The starting design is a 71-residue minibinder that rests mainly on its first and third helices against a DUF3052 domain-containing protein from Paenibacillus.

Target sequence: MNAALVNKLRLSLDMRALILEPPSEEYLEELSISGEAVAYDAKLAGTYGFVLLFAASIADLNEHAPIVMEAAADDAMIWICYPKGTSNIKSDLNRDRGWNVLKAAGWEGVALVSLDDTWTAMRFRSPIKPKSSKRPAKKKAGSAPVKEQPPADKQD

Starting design: SPLSPAEERRLERLIAIMRRNPESFAEYRRALRRGEDPSGILTEGERVLYNYSYSRLREYYSDEEIDAILQ

Predicted structure:
Amino acid sequence: MNAALVNKLRLSLDMRALILEPPSEEYLEELSISGEAVAYDAKLAGTYGFVLLFAASIADLNEHAPIVMEAAADDAMIWICYPKGTSNIKSDLNRDRGWNVLKAAGWEGVALVSLDDTWTAMRFRSPIKPKSSKRPAKKKAGSAPVKEQPPADKQD
Amino acid sequence: SPLSPAEERRLERLIAIMRRNPESFAEYRRALRRGEDPSGILTEGERVLYNYSYSRLREYYSDEEIDAILQ
């Protein structure tokens, strides 16, 4: 465990963690996070207190940002990592460019920290929750999504 | 059967995504339904958000129900 990195990312042991696209298992080991944290469980939507995405490009960010937004609890610690300009990873994503998917959803970057020589992490704050909507309280009976994770969680 | 608490949390988050750009998403939805050219209505990032969120909502709701929810 890397206590300095854990503190830098504001990770606490009681948080349910989601780590998307870690470049190697070393990042999980340094945070003392189990390998199970790399798989999003839609039944746990809105309950992840710590979400960390590694995005090597704008395409990577666009692919995974909706999952980050769905997974994160209202008060979650949310980090999106991008390659440093001095790294060997060529990327169109940097501090100043590529964040339109987050901005379109009202998310804003609020802090930057360095993870290592390769990655910078940007912390995001989700928007103020909109007014609740009225919607039908129903479920498609017998529907099986193509995915292994139907939208239904067990009774909580 | 009624929605579980987890399903309700997921649906609320998906609806919130759709509501952050209500005019552009509504215009895009209308174009698709009318068979009109949808290009240029959404940015790439907005289209990714729309496609993910709308597809997930359709697992629970018809198009008409989603329109009513989003107004």
């Amino acid at each position: 465990m890397n206590a300095a990195l854990v503190n830098k990312l504001r990770l606490s042991l009681d948080m349910r963690a989601l780590i998307l696209e870690p470049p190697s298992e070393e990042y999980l080991e340094e945070l003392s996070i189990s390998g199970e944290a790399v798989a999003y469980d839609a039944k746990l939507a809105g309950t992840y207190g710590f979400v960390l995405l590694f995005a090597a490009s704008i395409a990577d960010l666009n692919e995974h940002a909706p999952i980050v937004m769905e997974a994160a609890a209202d008060d979650a610690m949310i980090w999106i990592c991008y390659p440093k300009g001095t790294s060997n990873i060529k990327s169109d994503l940097n501090r100043d460019r590529g964040w339109n998917v987050l901005k379109a959803a009202g998310w804003e970057g609020v802090a930057l920290v360095s993870l290592d020589d390769t990655w910078t992490a940007m912390r995001f704050r989700s928007p103020i929750k909109p007014k609740s909507s009225k919607r039908p309280a129903k479920k498609k009976a017998g529907s099986a999504p193509v995915k292994e994770q139907p939208p239904a969680d067990k009774q909580d | 059967s009624p929605l579980s608490p987890a399903e309700e949390r997921r649906l609320e988050r998906l609806i919130a995504i759709m509501r952050r750009n209500p005019e552009s998403f509504a215009e895009y939805r209308r174009a698709l339904r009318r068979g009109e050219d949808p290009s240029g209505i959404l940015t790439e990032g907005e289209r990714v958000l729309y496609n993910y969120s709308y597809s997930r909502l359709r697992e629970y709701y018809s198009d008409e129900e989603i329109d009513a929810i989003l107004q």

Every structure and binding effect described here comes from computation, and none from measurement.

On the binder's first helix, Arg10 and Arg13 form salt bridges with the target's Glu70 and Asp74, while Arg9, Arg20 and the adjoining Asn21 hydrogen-bond to target backbone. On its third helix, Val48, Leu49 and Tyr52 cover the target helix around Pro66. Binder residues near both ends of the chain meet the target's basic loop from Arg135 to Lys139. Each trial is built on and compared with the template, the best design so far.

In trial 1, V48S appears in the predictions to compromise binding severely. The binder's Val48, on the third helix, packs against the target's Asn62 and Pro66, whereas the serine variant has no reliable pose. A small hydroxyl side chain is probably a poor substitute for valine's nonpolar surface against a proline ring.

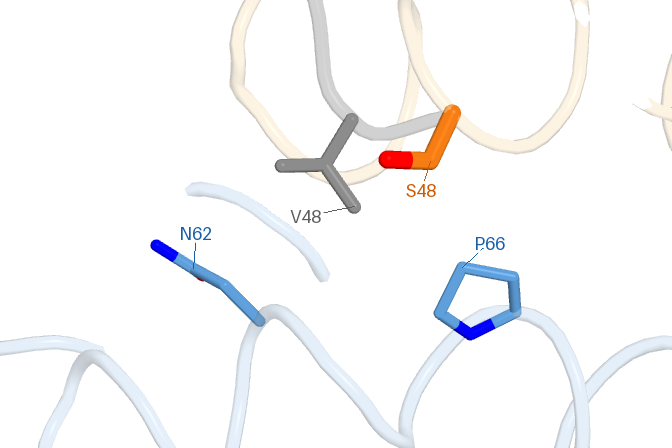
V48S laid onto the template's pose near the target's Asn62 and Pro66, with the old side chain gray, the new one orange and target residues blue. In every panel, a dashed line is a polar contact in that particular model; the discussion ignores those that don't recur across predictions.

Trial 2 is mutant L11I, and predicted binding is greatly diminished. Leu11, on the first helix, only grazes the target's Arg135, so contacts do not explain why the variant cannot be placed with confidence. Isoleucine branches close to the backbone and may fit this helix badly.

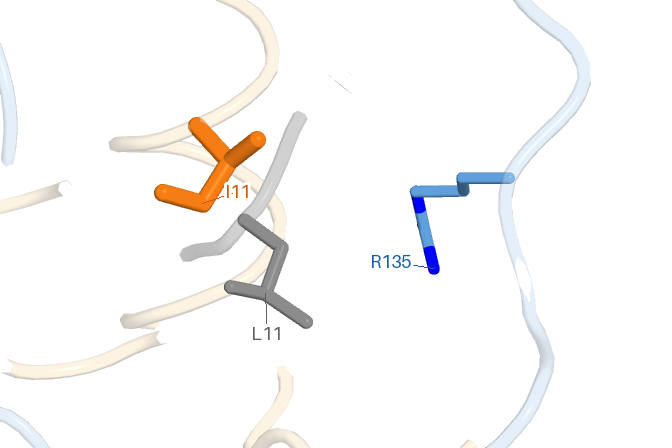
L11I laid onto the template's pose, with the target's Arg135.

The modelled consequence of I17F/Y60M in trial 3 is weakened binding. On the first helix, Ile17 packs against the target's Met69, while Phe17 meets Ala105 instead. On the third, Tyr60 lies against the target's Lys139, but Met60 finds no lasting partner. The pose moves, costing binder Arg9 its hydrogen bond to the Ala45 backbone and Arg13 its packing on Gly46 and Glu70. Either replacement could be responsible.

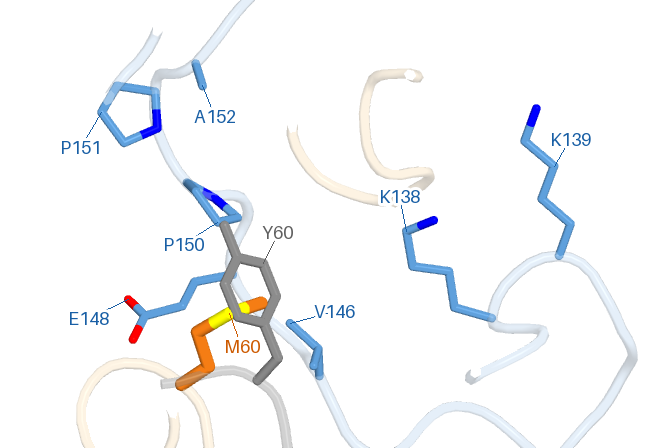
Y60M with the target's Lys138, Lys139, Val146 and Glu148.

Adding R13K/R56S to the binder in trial 4 should make binding much weaker, by prediction. Arg13 packs against the target's Gly46 and Glu70, hydrogen-bonds to the Ala72 backbone and pairs with Asp74, while Arg56 on the third helix has no steady partner. No dependable pose emerges for the variant. Lysine keeps the charge but lacks the broad guanidinium group that can bridge several acceptors, making it the likelier cause, though it is not tested alone.

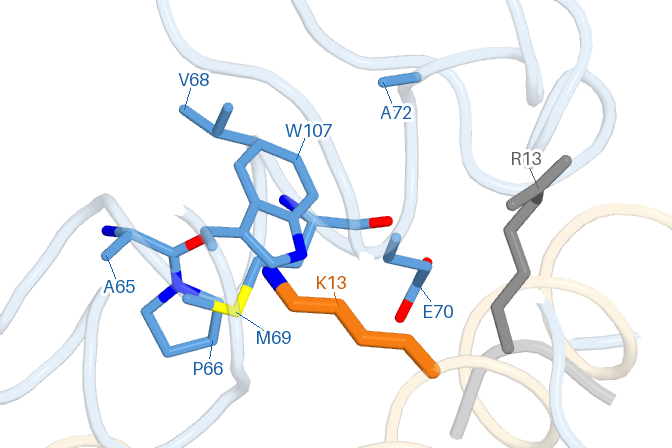
R13K laid onto the template's pose, with target residues including Met69, Glu70 and Ala72.

In trial 5, A6M appears to compromise computed binding. Both alanine and methionine at this first-helix position pack against the target's Lys43. However, the binder shifts, and on its fourth helix Glu65 loses the salt bridge to the target's Lys138 and Ile69 leaves Pro136. The longer side chain may be accommodated only by moving the whole binder.

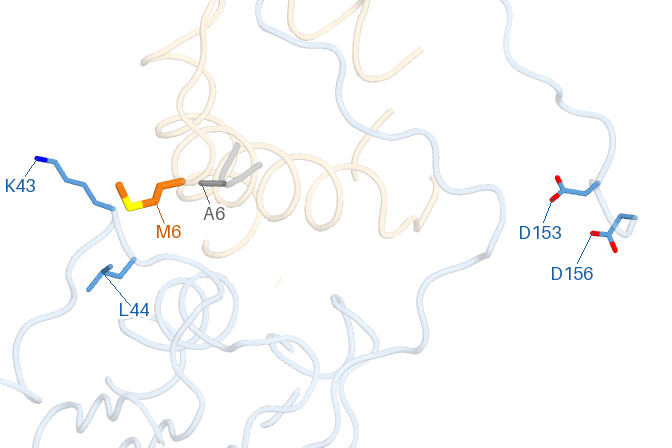
A6M with the target's Lys43, Leu44, Asp153 and Asp156.

For mutant S1M/R20D in trial 6, predicted binding is sharply diminished. The binder's terminal Ser1 only brushes the target's Lys138 and Lys139, whereas Arg20, at the end of the first helix, packs on Ala105 and Pro127 and hydrogen-bonds to the Ala105 backbone. The variant's placement is uncertain. Aspartate is short and cannot donate that bond, a plausible cause, although Met1 may contribute.

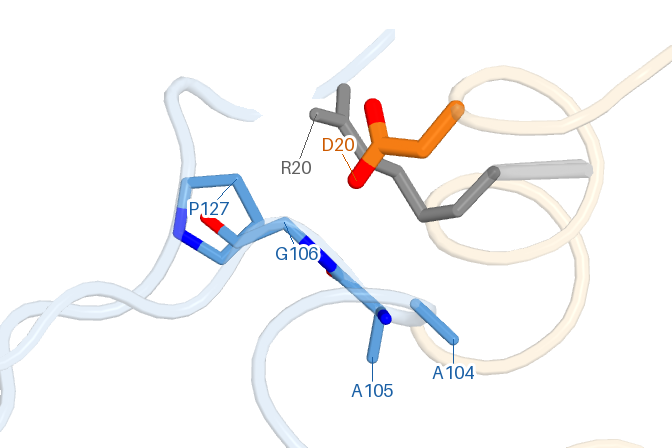
R20D laid onto the template's pose, with the target's Ala104, Ala105, Gly106 and Pro127.

The expected consequence of A6R/E44T in trial 7 is greatly weakened binding. Ala6 sits against the target's Lys43, and Glu44 on the third helix lightly touches Asn62. The model finds no convincing arrangement for the variant. Arginine would bring bulk and positive charge next to a lysine. Together with A6M, this suggests that position 6 prefers a small residue, though E44T cannot be excluded.

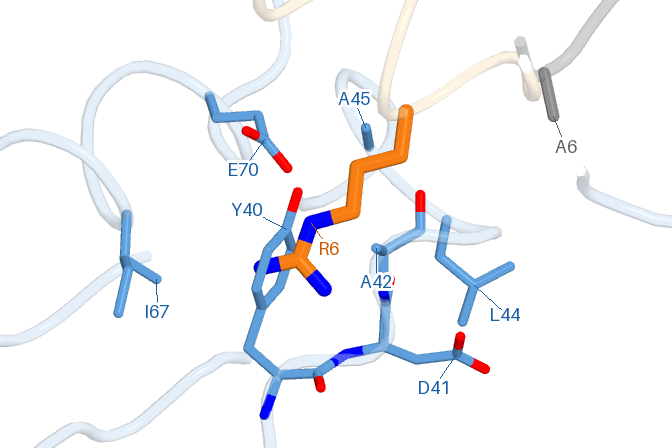
A6R laid onto the template's pose, with target residues including Ala42, Leu44 and Ala45.

Adding L14M/E65Q in trial 8 should make predicted binding much tighter. Leu14 on the first helix hardly reaches the target's Glu70, while Met14 packs against it, perhaps because its unbranched chain is more adaptable. Gln65 gives up the salt bridge to the target's Lys138 and lies lightly against Ala137 and Lys139.

As the pose adjusts, binder Arg9 gains packing on Ala45 and Gly46, and Glu12 trades its salt bridge with Arg135 for one with Lys129. Binder Arg13 loses its packing on Gly46, and Arg20 its hydrogen bond to Ala105. The gain cannot be assigned to either replacement, and both enter the template.

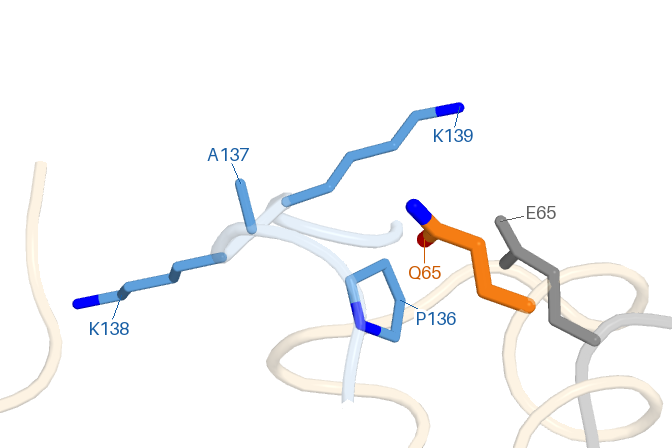
E65Q with the target's Pro136, Ala137, Lys138 and Lys139.

In trial 9, L11A appears to boost modelled binding. Like leucine, alanine makes only glancing contact with the target's Arg135. Nearby, binder Arg9 adds packing on Thr47 and Arg13 returns to Gly46, while Glu12 lets go of Lys129. The effect is probably indirect: alanine favors a helix and takes little room, unlike the branched isoleucine tried here earlier. L11A is carried forward.

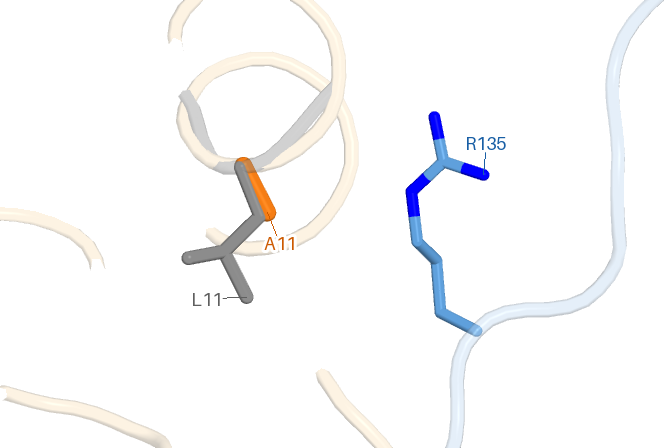
L11A with the target's Arg135.

Trial 10 is mutant Y54D, and predicted binding is roughly preserved. Neither side chain at this third-helix position keeps a contact with the target, which may be why so different a residue is tolerated. The pose shifts and binder Glu12 regains the target's Lys129, without a clear benefit. The template keeps Tyr54.

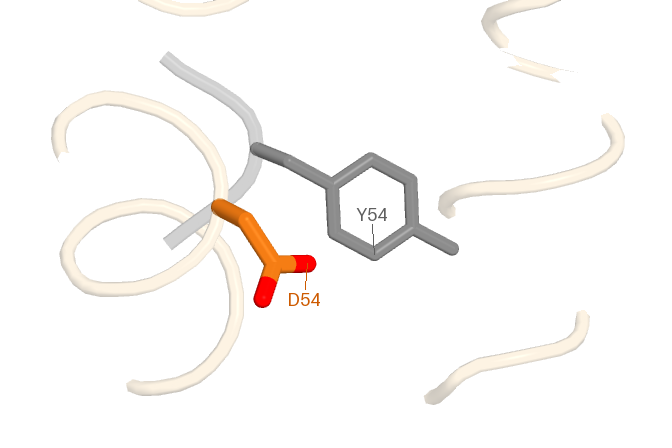
Y54D, with no target residue close enough to be drawn.

The computed consequence of Y52R/I69F in trial 11 is severely weakened binding. The binder's Tyr52 covers the target's Pro66, Ile67 and Glu70 and hydrogen-bonds to Glu70, while Ile69 rests on Pro136. The variant yields no trustworthy pose. Arginine could in principle pair with the glutamate, but would probably cover the nonpolar patch less well than a ring. The bulkier Phe69 may also interfere.

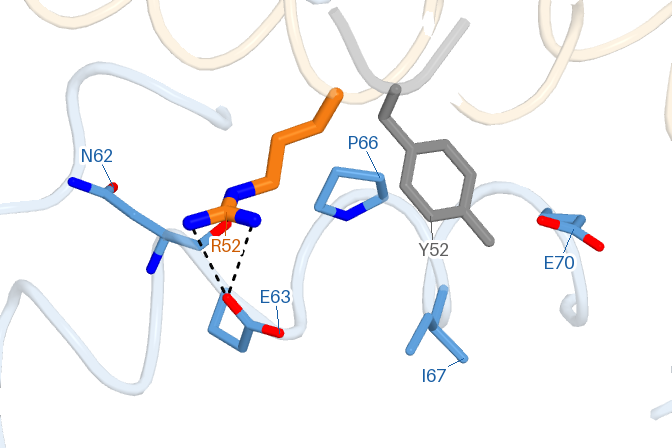
Y52R with the target's Asn62, Glu63, Pro66, Ile67 and Glu70.

Adding T43D in trial 12 is expected to make binding weaker. Thr43, in the loop before the third helix, has no stable target contact, and Asp43 just reaches the target's Asn100. The binder moves, and its Asn21 loses the hydrogen bond to the Ala104 backbone. The loss may therefore come from altered seating, with the faint new contact offering little in return.

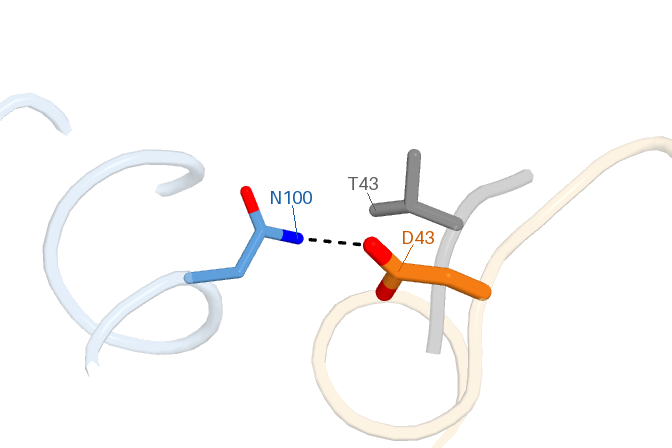
T43D with the target's Asn100.

In trial 13, I15L appears to be neutral for predicted binding. Ile15 on the first helix packs against the target's Arg135, and Leu15 does not hold that contact. In the shifted pose, binder Glu12 pairs with the target's Lys129. These changes may offset each other, or both may matter little. Ile15 stays.

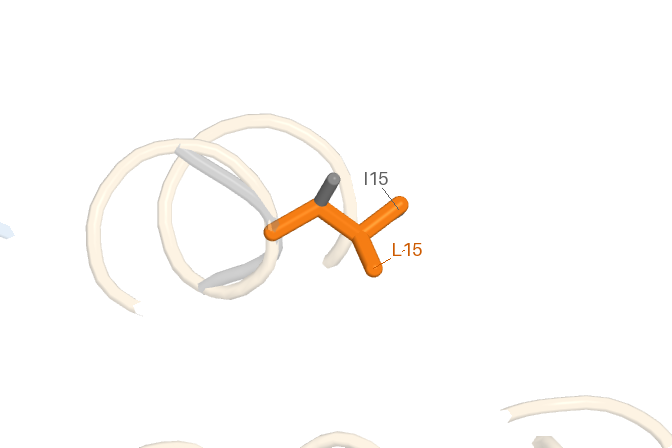
I15L with the old binder laid onto the new pose and no target residue near enough to be drawn.

For mutant S62T in trial 14, modelled binding is essentially preserved. Ser62, in the loop after the third helix, skims the target's Lys139, and threonine packs against it, presumably through its extra methyl group. This peripheral contact seems to add little, and the template is unchanged.

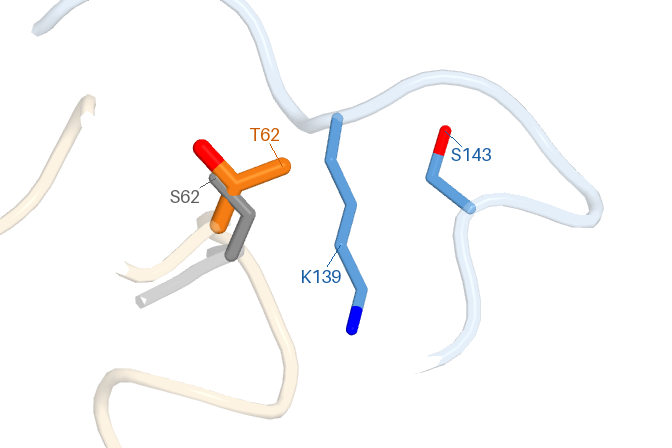
S62T with the target's Lys139 and Ser143.

The predicted consequence of E12D/Y52F in trial 15 is weakened binding. Glu12 on the first helix is only loosely near the target's Lys129 and Arg135, while Asp12 forms a salt bridge with Arg135. Phe52 retains the packing on the target's Pro66, Ile67 and Glu70 but lacks the hydroxyl that bonds to Glu70. The pose shifts, and binder Arg56 now packs and pairs with Glu70. The design falls behind despite the new salt bridges, which suggests that the hydroxyl matters, although aspartate's poorer fit to a helix could also contribute.

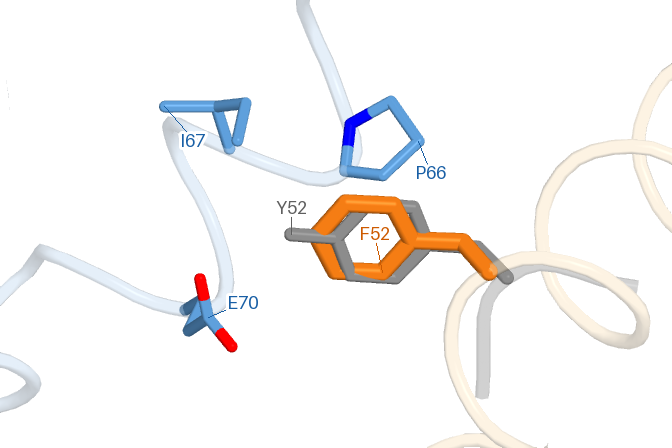
Y52F with the target's Pro66, Ile67 and Glu70.

Adding R20F/Y60H in trial 16 should, in the model, make binding weaker. Arg20 now packs only on the target's Ala105, and Phe20 spreads across Ala104, Ala105 and Gly106. Tyr60 shares a backbone-to-backbone hydrogen bond with the target's Lys139, whereas His60 has no persistent contact in the shifted pose. As with Met60, a lost hold on the basic loop may be the cost, but neither replacement is isolated.

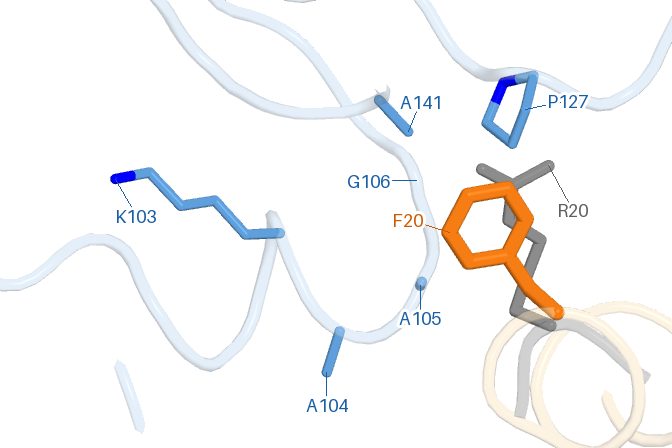
R20F with target residues including Ala104, Ala105, Gly106 and Pro127.

The best design overall is the template from trial 9, carrying L11A/L14M/E65Q. Its interface is modelled with confidence, and its predicted binding is far better than that of the starting design.

Final design: SPLSPAEERRAERMIAIMRRNPESFAEYRRALRRGEDPSGILTEGERVLYNYSYSRLREYYSDEQIDAILQ

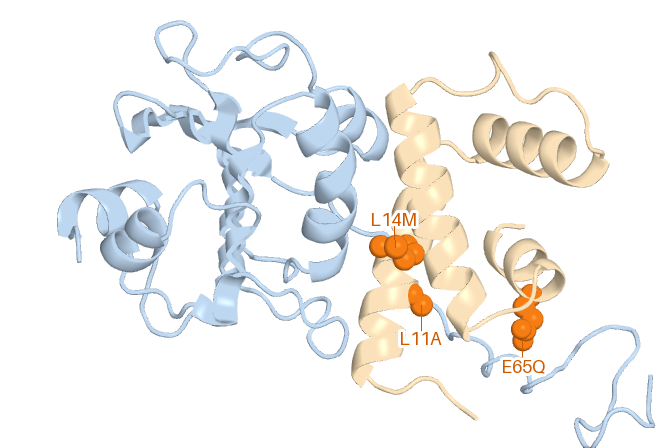
The whole final complex, with the target pale blue, the binder pale orange and the side chains that differ from the start as orange spheres.

Against this target, the predictions favor a binder built around the target's Pro66, Met69, Glu70 and Asp74. The first helix supplies arginines at 10 and 13 for the acids and at 9 for the Ala45 loop, with Met14 against Glu70 and Ile17 against Met69. The third supplies nonpolar Val48 and Leu49, plus Tyr52, which offers both a ring and a hydroxyl. At the edges, binder Arg20 and Asn21 meet the target's Ala105 and Ala104, while Tyr60, Tyr61, Gln65 and Ile69 line its basic loop. Among these positions, only Val48 is tested by a single replacement, so the other preferences are less certain.

The predictions also favor alanine at binder positions 6 and 11. They argue against serine at 48, a long side chain at 6, isoleucine at 11 and aspartate at 43 and, more tentatively, against replacing Arg13, Arg20, Tyr52 or Tyr60. Positions 15, 54 and 62 tolerate the replacements tried, and extra salt bridges or packing at the rim do not by themselves promise tighter predicted binding.